# Refining a minibinder against RecR

The target, recombination protein RecR from the Parcubacteria group: MYPNPIQKLVEYFMRLPGIGPRQASRFVYTLLDEDIKTIEGFADALGELARTVARCAECFRGIEKKNSNSVCDQCAGNTITAILVVEKDQDLETISKTGLWQDAYHVLGGTITLLNEKTRVTDRIRALYDRLARRTKTAEKPIEIVLATSATTEGDATALYIERVLEPFVKEKKITLTRLGRGISTGTEMEFADPQTLKNALKNRK

The starting binder, a helical protein of 75 residues: NEDEFDLLAREAFARALYQGKDYELLYEYHQHIRELMDEARRSGNSRRYEGLKRVNELIERYLREAAEEERRAAQ

A model of the two together, with the target as the first chain:
Amino acid sequence: MYPNPIQKLVEYFMRLPGIGPRQASRFVYTLLDEDIKTIEGFADALGELARTVARCAECFRGIEKKNSNSVCDQCAGNTITAILVVEKDQDLETISKTGLWQDAYHVLGGTITLLNEKTRVTDRIRALYDRLARRTKTAEKPIEIVLATSATTEGDATALYIERVLEPFVKEKKITLTRLGRGISTGTEMEFADPQTLKNALKNRK
Amino acid sequence: NEDEFDLLAREAFARALYQGKDYELLYEYHQHIRELMDEARRSGNSRRYEGLKRVNELIERYLREAAEEERRAAQ
Repeated sequence: MYPNPIQKLVEYFMRLPGIGPRQASRFVYTLLDEDIKTIEGFADALGELARTVARCAECFRGIEKKNSNSVCDQCAGNTITAILVVEKDQDLETISKTGLWQDAYHVLGGTITLLNEKTRVTDRIRALYDRLARRTKTAEKPIEIVLATSATTEGDATALYIERVLEPFVKEKKITLTRLGRGISTGTEMEFADPQTLKNALKNRK
Repeated sequence: NEDEFDLLAREAFARALYQGKDYELLYEYHQHIRELMDEARRSGNSRRYEGLKRVNELIERYLREAAEEERRAAQ
């Protein structure tokens, strides 16, 4: 049985993906062995993250807060002609590092699941619909939507769901909708794909 | 309409399971949908019940098609 502060931190670390009780415990006891200034610095960094980083109100990528609306530079200043839909920030970061995609993103925050509860993902898919309702009114050409969810059951289900939700825009020829090519192995998360695999998947989208 | 979006998501999940040939999970999902139908029936929510019934019929069709596919492969 852990002292109360240790137990609380173990529980918080266990909320991180891939972190079980034993690894969470190792993290907490490692922190306990640090001097107090290091521990306080960790706490201050977490607080700063919460105060200074926000989600873009349009595409939901992580951005530095600049005002109460917190819209990223791309969404604020650009005509949008294509949107790459990704599950999470790490996917965006991996793809952006390659330089292969220079247009806009939309970050879902995960995938739909068997439980299909009202979640961040379903809210952001609805937000994508609303985003396109606004953006297609002023677009001169159909906006290209590229679905870059992982080649997993949940990623495939999420892509199928988005296709159904956006179907009205496709029928009215306001968007085109494609899925990344199947060069990425089944079960591989987008954030771990190498640059050549990503290049081929983007090139072969359909 | 939030109910309509919920039903679309459940249909998409069933289709993804069928297309991926994950028939064990499709069967388990079928049982989950039937549990939701029973809850809707018990609460008197006939609109939700009818929507879930359509999802259930879709899953049953997939399960029949999966059984036929497996039978042909065994011959």

The site centers on a target helix carrying nonpolar A157, L160 and Y161, with acidic E154 and D156 toward one end and basic R164 toward the other. A neighboring target loop supplies I112, L114 and N116. The binder's first helix lies along this surface, while its second reaches L114. Below, every residue numbered above 100 belongs to the target.

All structures and shifts in binding are computed, not measured. Each candidate is built from and compared with the incumbent, the best design so far.

## Candidate 1

In the prediction, combining F5L, L8V, F13V and A16F appears to compromise binding severely. The incumbent's F13 spans the target's loop and helix, while A16 sits against D156 and A157. Shrinking the former may lose packing, and enlarging the latter may cause crowding, but the candidate has no reliable pose to check. The starting design stays.

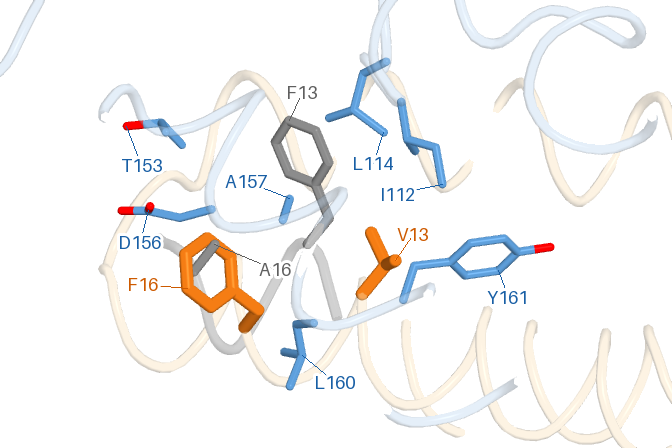
F13V and A16F near target L114, D156 and A157, with old side chains gray, new ones orange and target residues blue. In every panel, a dashed line is a polar contact in that particular model; the discussion ignores those that don't recur across predictions.

## Candidate 2

Introducing L8I, R15W and Y29K lowers the binder's predicted affinity. Beforehand, binder L8 rests on Y161 and R164, R15 on L160, and Y29 on L114. Lysine may be a poorer partner than tyrosine for that nonpolar leucine, though the new placement is uncertain. Nothing is kept.

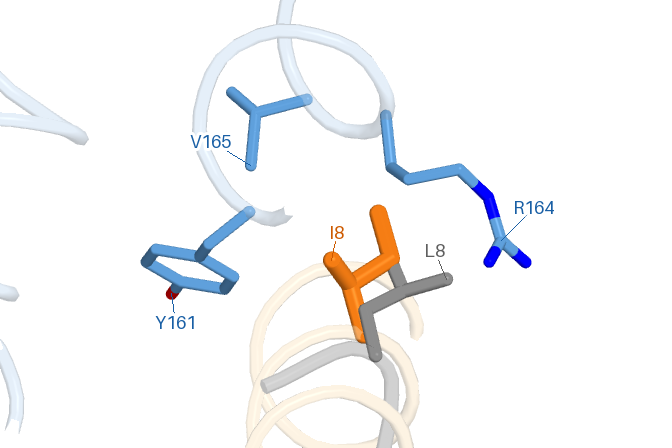
L8I beside target Y161, R164 and V165.

## Candidate 3

For L8D, A9L, F13V and H32R, the binding outlook is likely negative. Binder L8 and A9 both lie against Y161, where charge or extra bulk could be awkward, and valine offers less surface than F13. Without a dependable pose, these remain guesses. The incumbent holds.

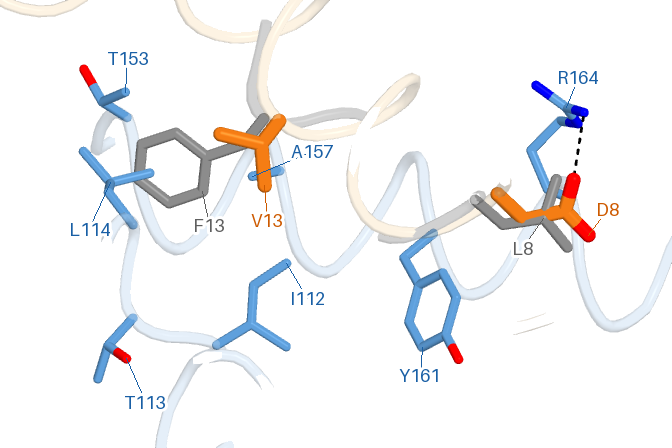
F13V and L8D with target L114, A157, Y161 and R164.

## Candidate 4

As modelled, the set E2L, D6T, L8I and E11I appears to weaken binding. The incumbent's D6 hydrogen-bonds to N116, and its E11 forms a salt bridge with R164. Isoleucine cannot make that bridge, a plausible cost, although the new contacts are unresolved. The set is dropped.

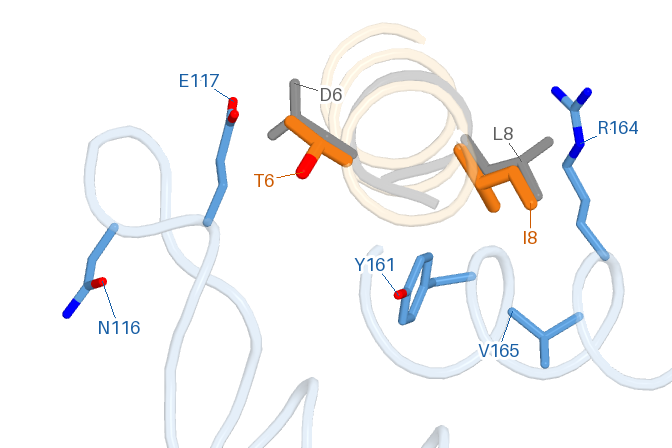
L8I and D6T near target N116, Y161 and R164.

## Candidate 5

Introducing E4Y, F5L, L8R and R10V sharply lowers computed affinity. Binder E4 and R10 have little or no target contact, whereas F5 leans on V165 and L8 on Y161 and R164. Arginine at position 8 might repel R164, but no trustworthy pose emerges. The starting design remains.

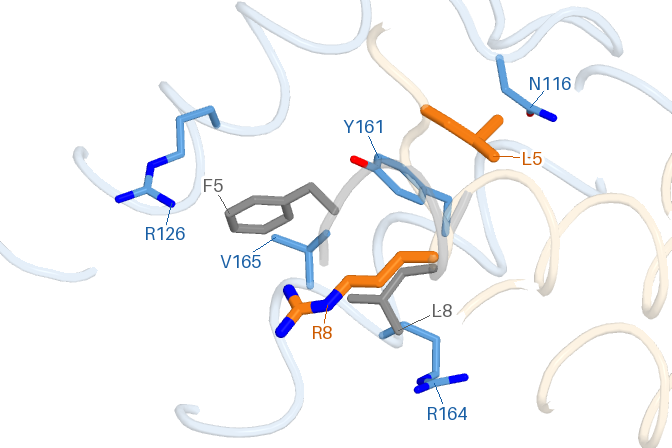
L8R and F5L beside target Y161, R164 and V165.

## Candidate 6

With L8I, R10A and G20R, the predicted binding outlook is positive. Binder G20 makes no lasting contact, but R20 lies against T152, T153 and D156, hydrogen-bonding to T153 and pairing its charge with D156. I8 keeps leucine's partners, and A10 only grazes N116.

Elsewhere, binder E2 gains a salt bridge to K118, while A9 and Y29 engage N116. Reaching the acidic patch probably helps, though no change is tested alone. This candidate becomes the incumbent.

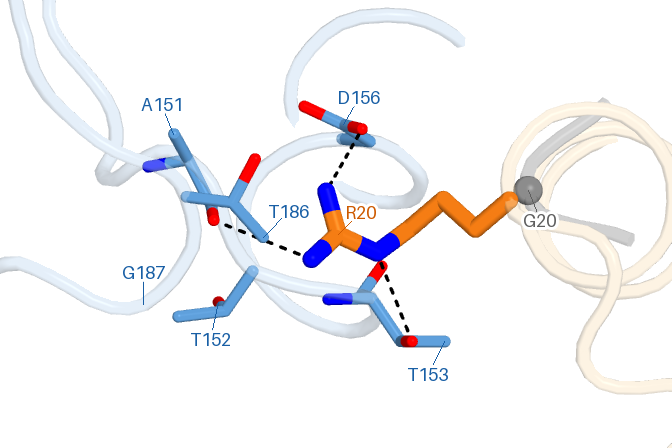
G20R with target T152, T153 and D156.

## Candidate 7

Per the calculation, combining A10R, A12G, A16V and R20E appears to compromise binding badly. Glutamate puts a negative charge where binder R20 pairs with acidic D156. Glycine removes the methyl group that A12 sets against A157, L160 and Y161, and may loosen the helix. Either could hurt, but the pose is uncertain. Candidate 6 stays.

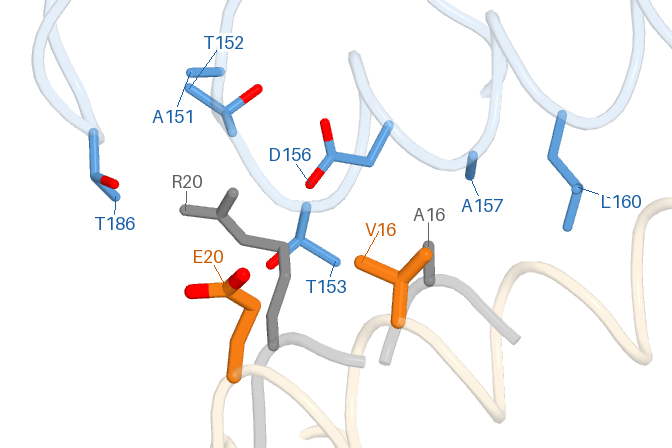
R20E and A16V near target T153, D156 and A157.

## Candidate 8

Introducing I8T, F13Y, A16L and R20E greatly reduces expected affinity. Repulsion from target D156 is again plausible, and leucine may not fit where binder A16 meets D156 and A157. No reliable placement is available to separate these effects, and the incumbent stands.

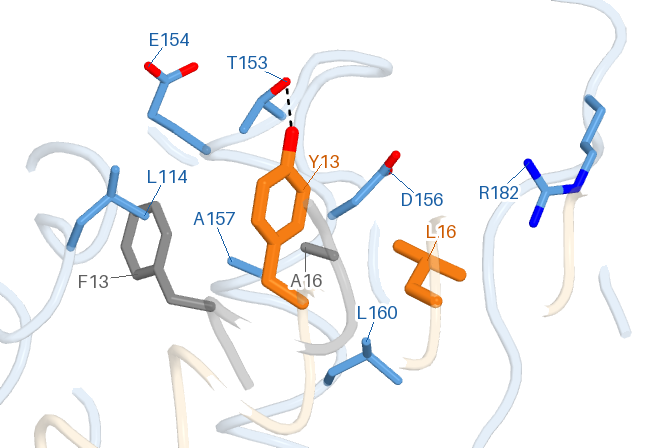
F13Y and A16L among target L114, E154, D156 and A157.

## Candidate 9

For F13I and L25K, the computed binding outlook is positive. Binder F13 touches a broad patch including I112, L114 and A157, whereas I13 rests only on L114. Position 25 has no stable contact before or after, R20 loses its hydrogen bond to T153, and A9 leaves N116. These contacts do not explain the gain. Both changes carry forward.

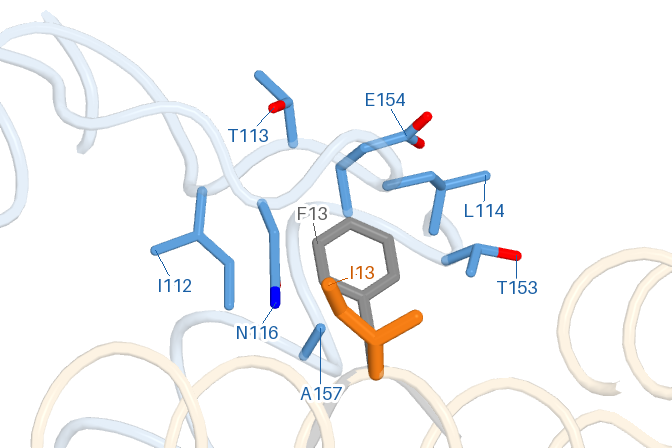
F13I beside target I112, L114 and A157.

## Candidate 10

In the prediction, the set F5R, L17A, Q19L and Y29H appears to boost binding. Binder position 5 gives up packing on Y161 and sits near like-charged R126, hardly an obvious benefit. A17 has less contact with T153 than leucine has, L19 stays clear of the target, and H29 settles onto L114.

Unchanged binder residues may explain more: I13 now reaches A157, D22 hydrogen-bonds to T153, and K25 forms a salt bridge with E154. Perhaps the helices seat differently. All four changes join the incumbent.

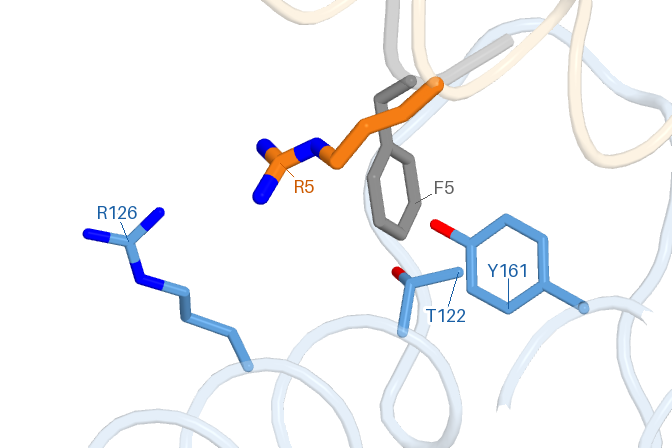
F5R near target T122, R126 and Y161.

## Candidate 11

Introducing E2V, A12E and R15K keeps predicted affinity about the same. Binder position 12 loses contact with A157 but gains a salt bridge to R164, K15 preserves the packing on L160, and R5 engages T122 and D123. Exposed charge pairs may only repay the cost of shedding water. Candidate 10 remains the incumbent.

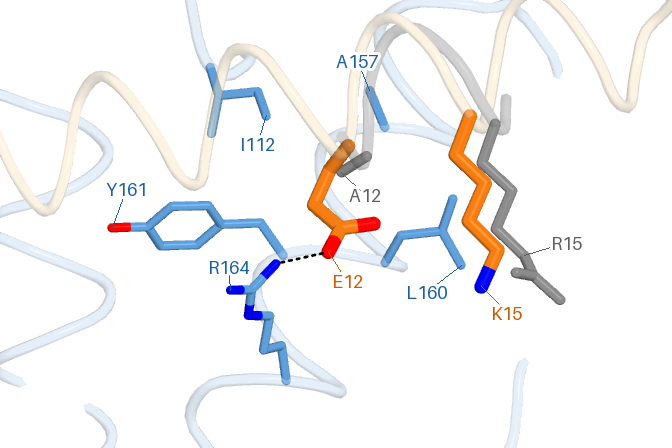
A12E and R15K with target L160, Y161 and R164.

## Candidate 12

As modelled, pairing A9N with I13V appears to impair binding. Binder N9 retains Y161 and adds I112. However, I13 nestles against I112, L114 and A157, while the shorter valine merely brushes A157. That loss may outweigh new contacts elsewhere, though polar asparagine could also suit its nonpolar neighbors poorly. Neither change is kept.

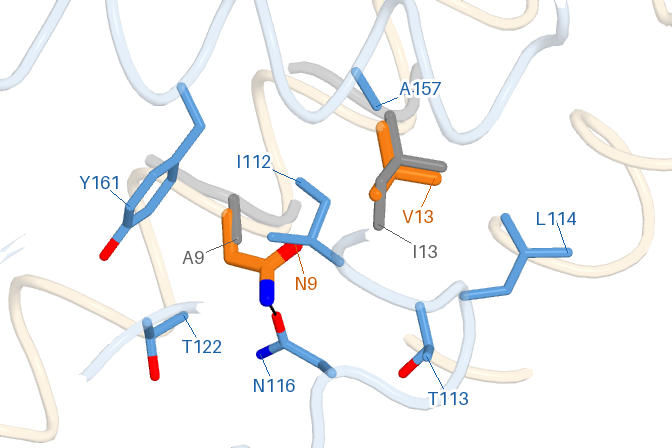
A9N and I13V among target I112, L114, A157 and Y161.

## Candidate 13

With I8E, A17D, R20Q and I33W, the modelled binding outlook is strongly negative. The incumbent's R20 pairs with D156 and hydrogen-bonds to T186 and the backbone of A151. Neutral glutamine cannot supply the charge pair, and tryptophan may be too bulky where I33 meets L114. The new pose is too uncertain to confirm either idea. The incumbent holds.

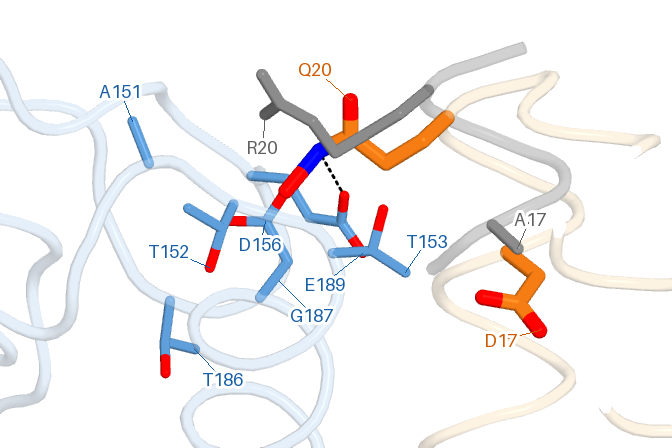
R20Q and A17D near target A151, T153, D156 and T186.

## Candidate 14

Per the calculation, combining E2R, I13F, R20W and I33M appears to weaken binding greatly. Binder W20 covers much the same patch as arginine and hydrogen-bonds to D156, but lacks the salt bridge and the hydrogen bonds to A151 and T186. F13 trades I112 for T113 and T153, and M33 loses L114. Coverage seemingly cannot replace matched chemistry, although the blame may be shared. Nothing carries forward.

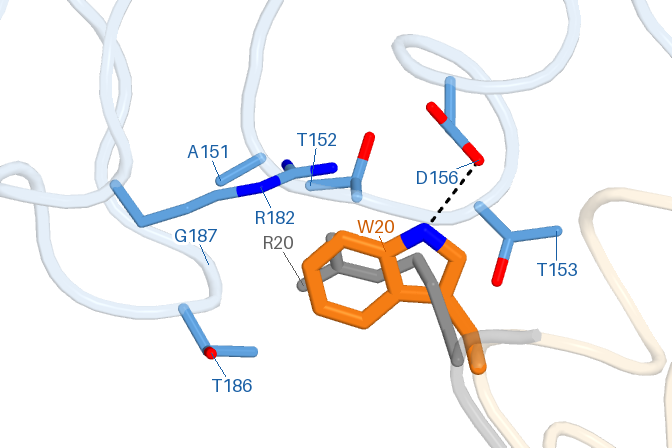
R20W with target A151, T153, D156 and T186.

## Candidate 15

Introducing I8D, R20G and R48Y lowers expected affinity. Binder D8 keeps its neighbors and adds a salt bridge to R164, R5 pairs with D123, and Y48 makes no lasting contact. Glycine forfeits the whole R20 network, which probably costs more than the new pairs return. The incumbent stays.

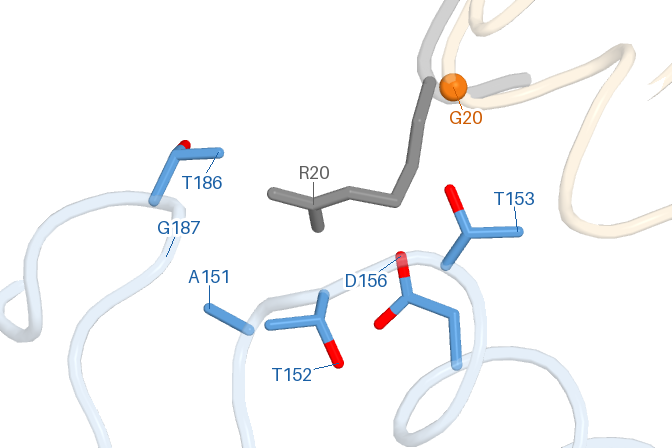
R20G beside target T152, T153 and D156.

## The resulting design

Candidate 10 is the overall best, predicted to bind far better than the start. It carries F5R, L8I, R10A, F13I, L17A, Q19L, G20R, L25K and Y29H, and its interface is modelled with confidence.

Its sequence: NEDERDLIAAEAIARAAYLRKDYEKLYEHHQHIRELMDEARRSGNSRRYEGLKRVNELIERYLREAAEEERRAAQ

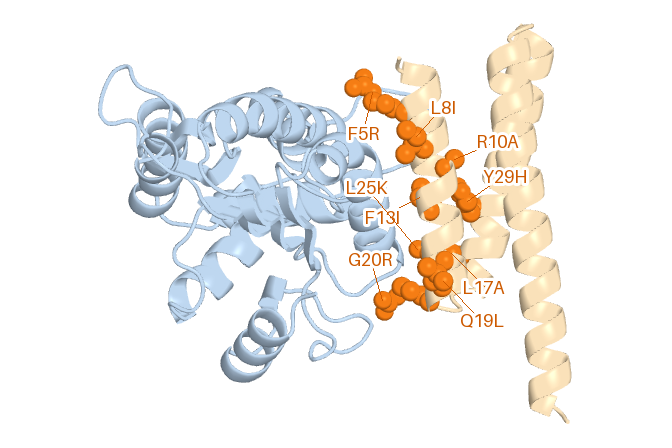
The final complex, with the target pale blue, the binder pale orange and side chains that differ from the start as orange spheres.

## What this target wants

Because every candidate combines changes, preferences at single positions are inferences. The predictions most clearly favor arginine at binder position 20, pairing with target D156 and hydrogen-bonding to A151 and T186. Other polar links join binder E11 to R164, D22 to T153, and K25 to E154.

Across the nonpolar center, the favored binder places I8 against Y161, small alanines at 9, 12 and 16 against the target helix, and I13 among I112, L114 and A157. Position 12 also seems to tolerate glutamate. From the second helix, H29 and I33 cover L114.

The predictions disfavor combinations that replace R20, enlarge position 9 or 16, or shorten position 13 to valine. They also caution against trusting extra salt bridges, which can appear without any gain in computed affinity.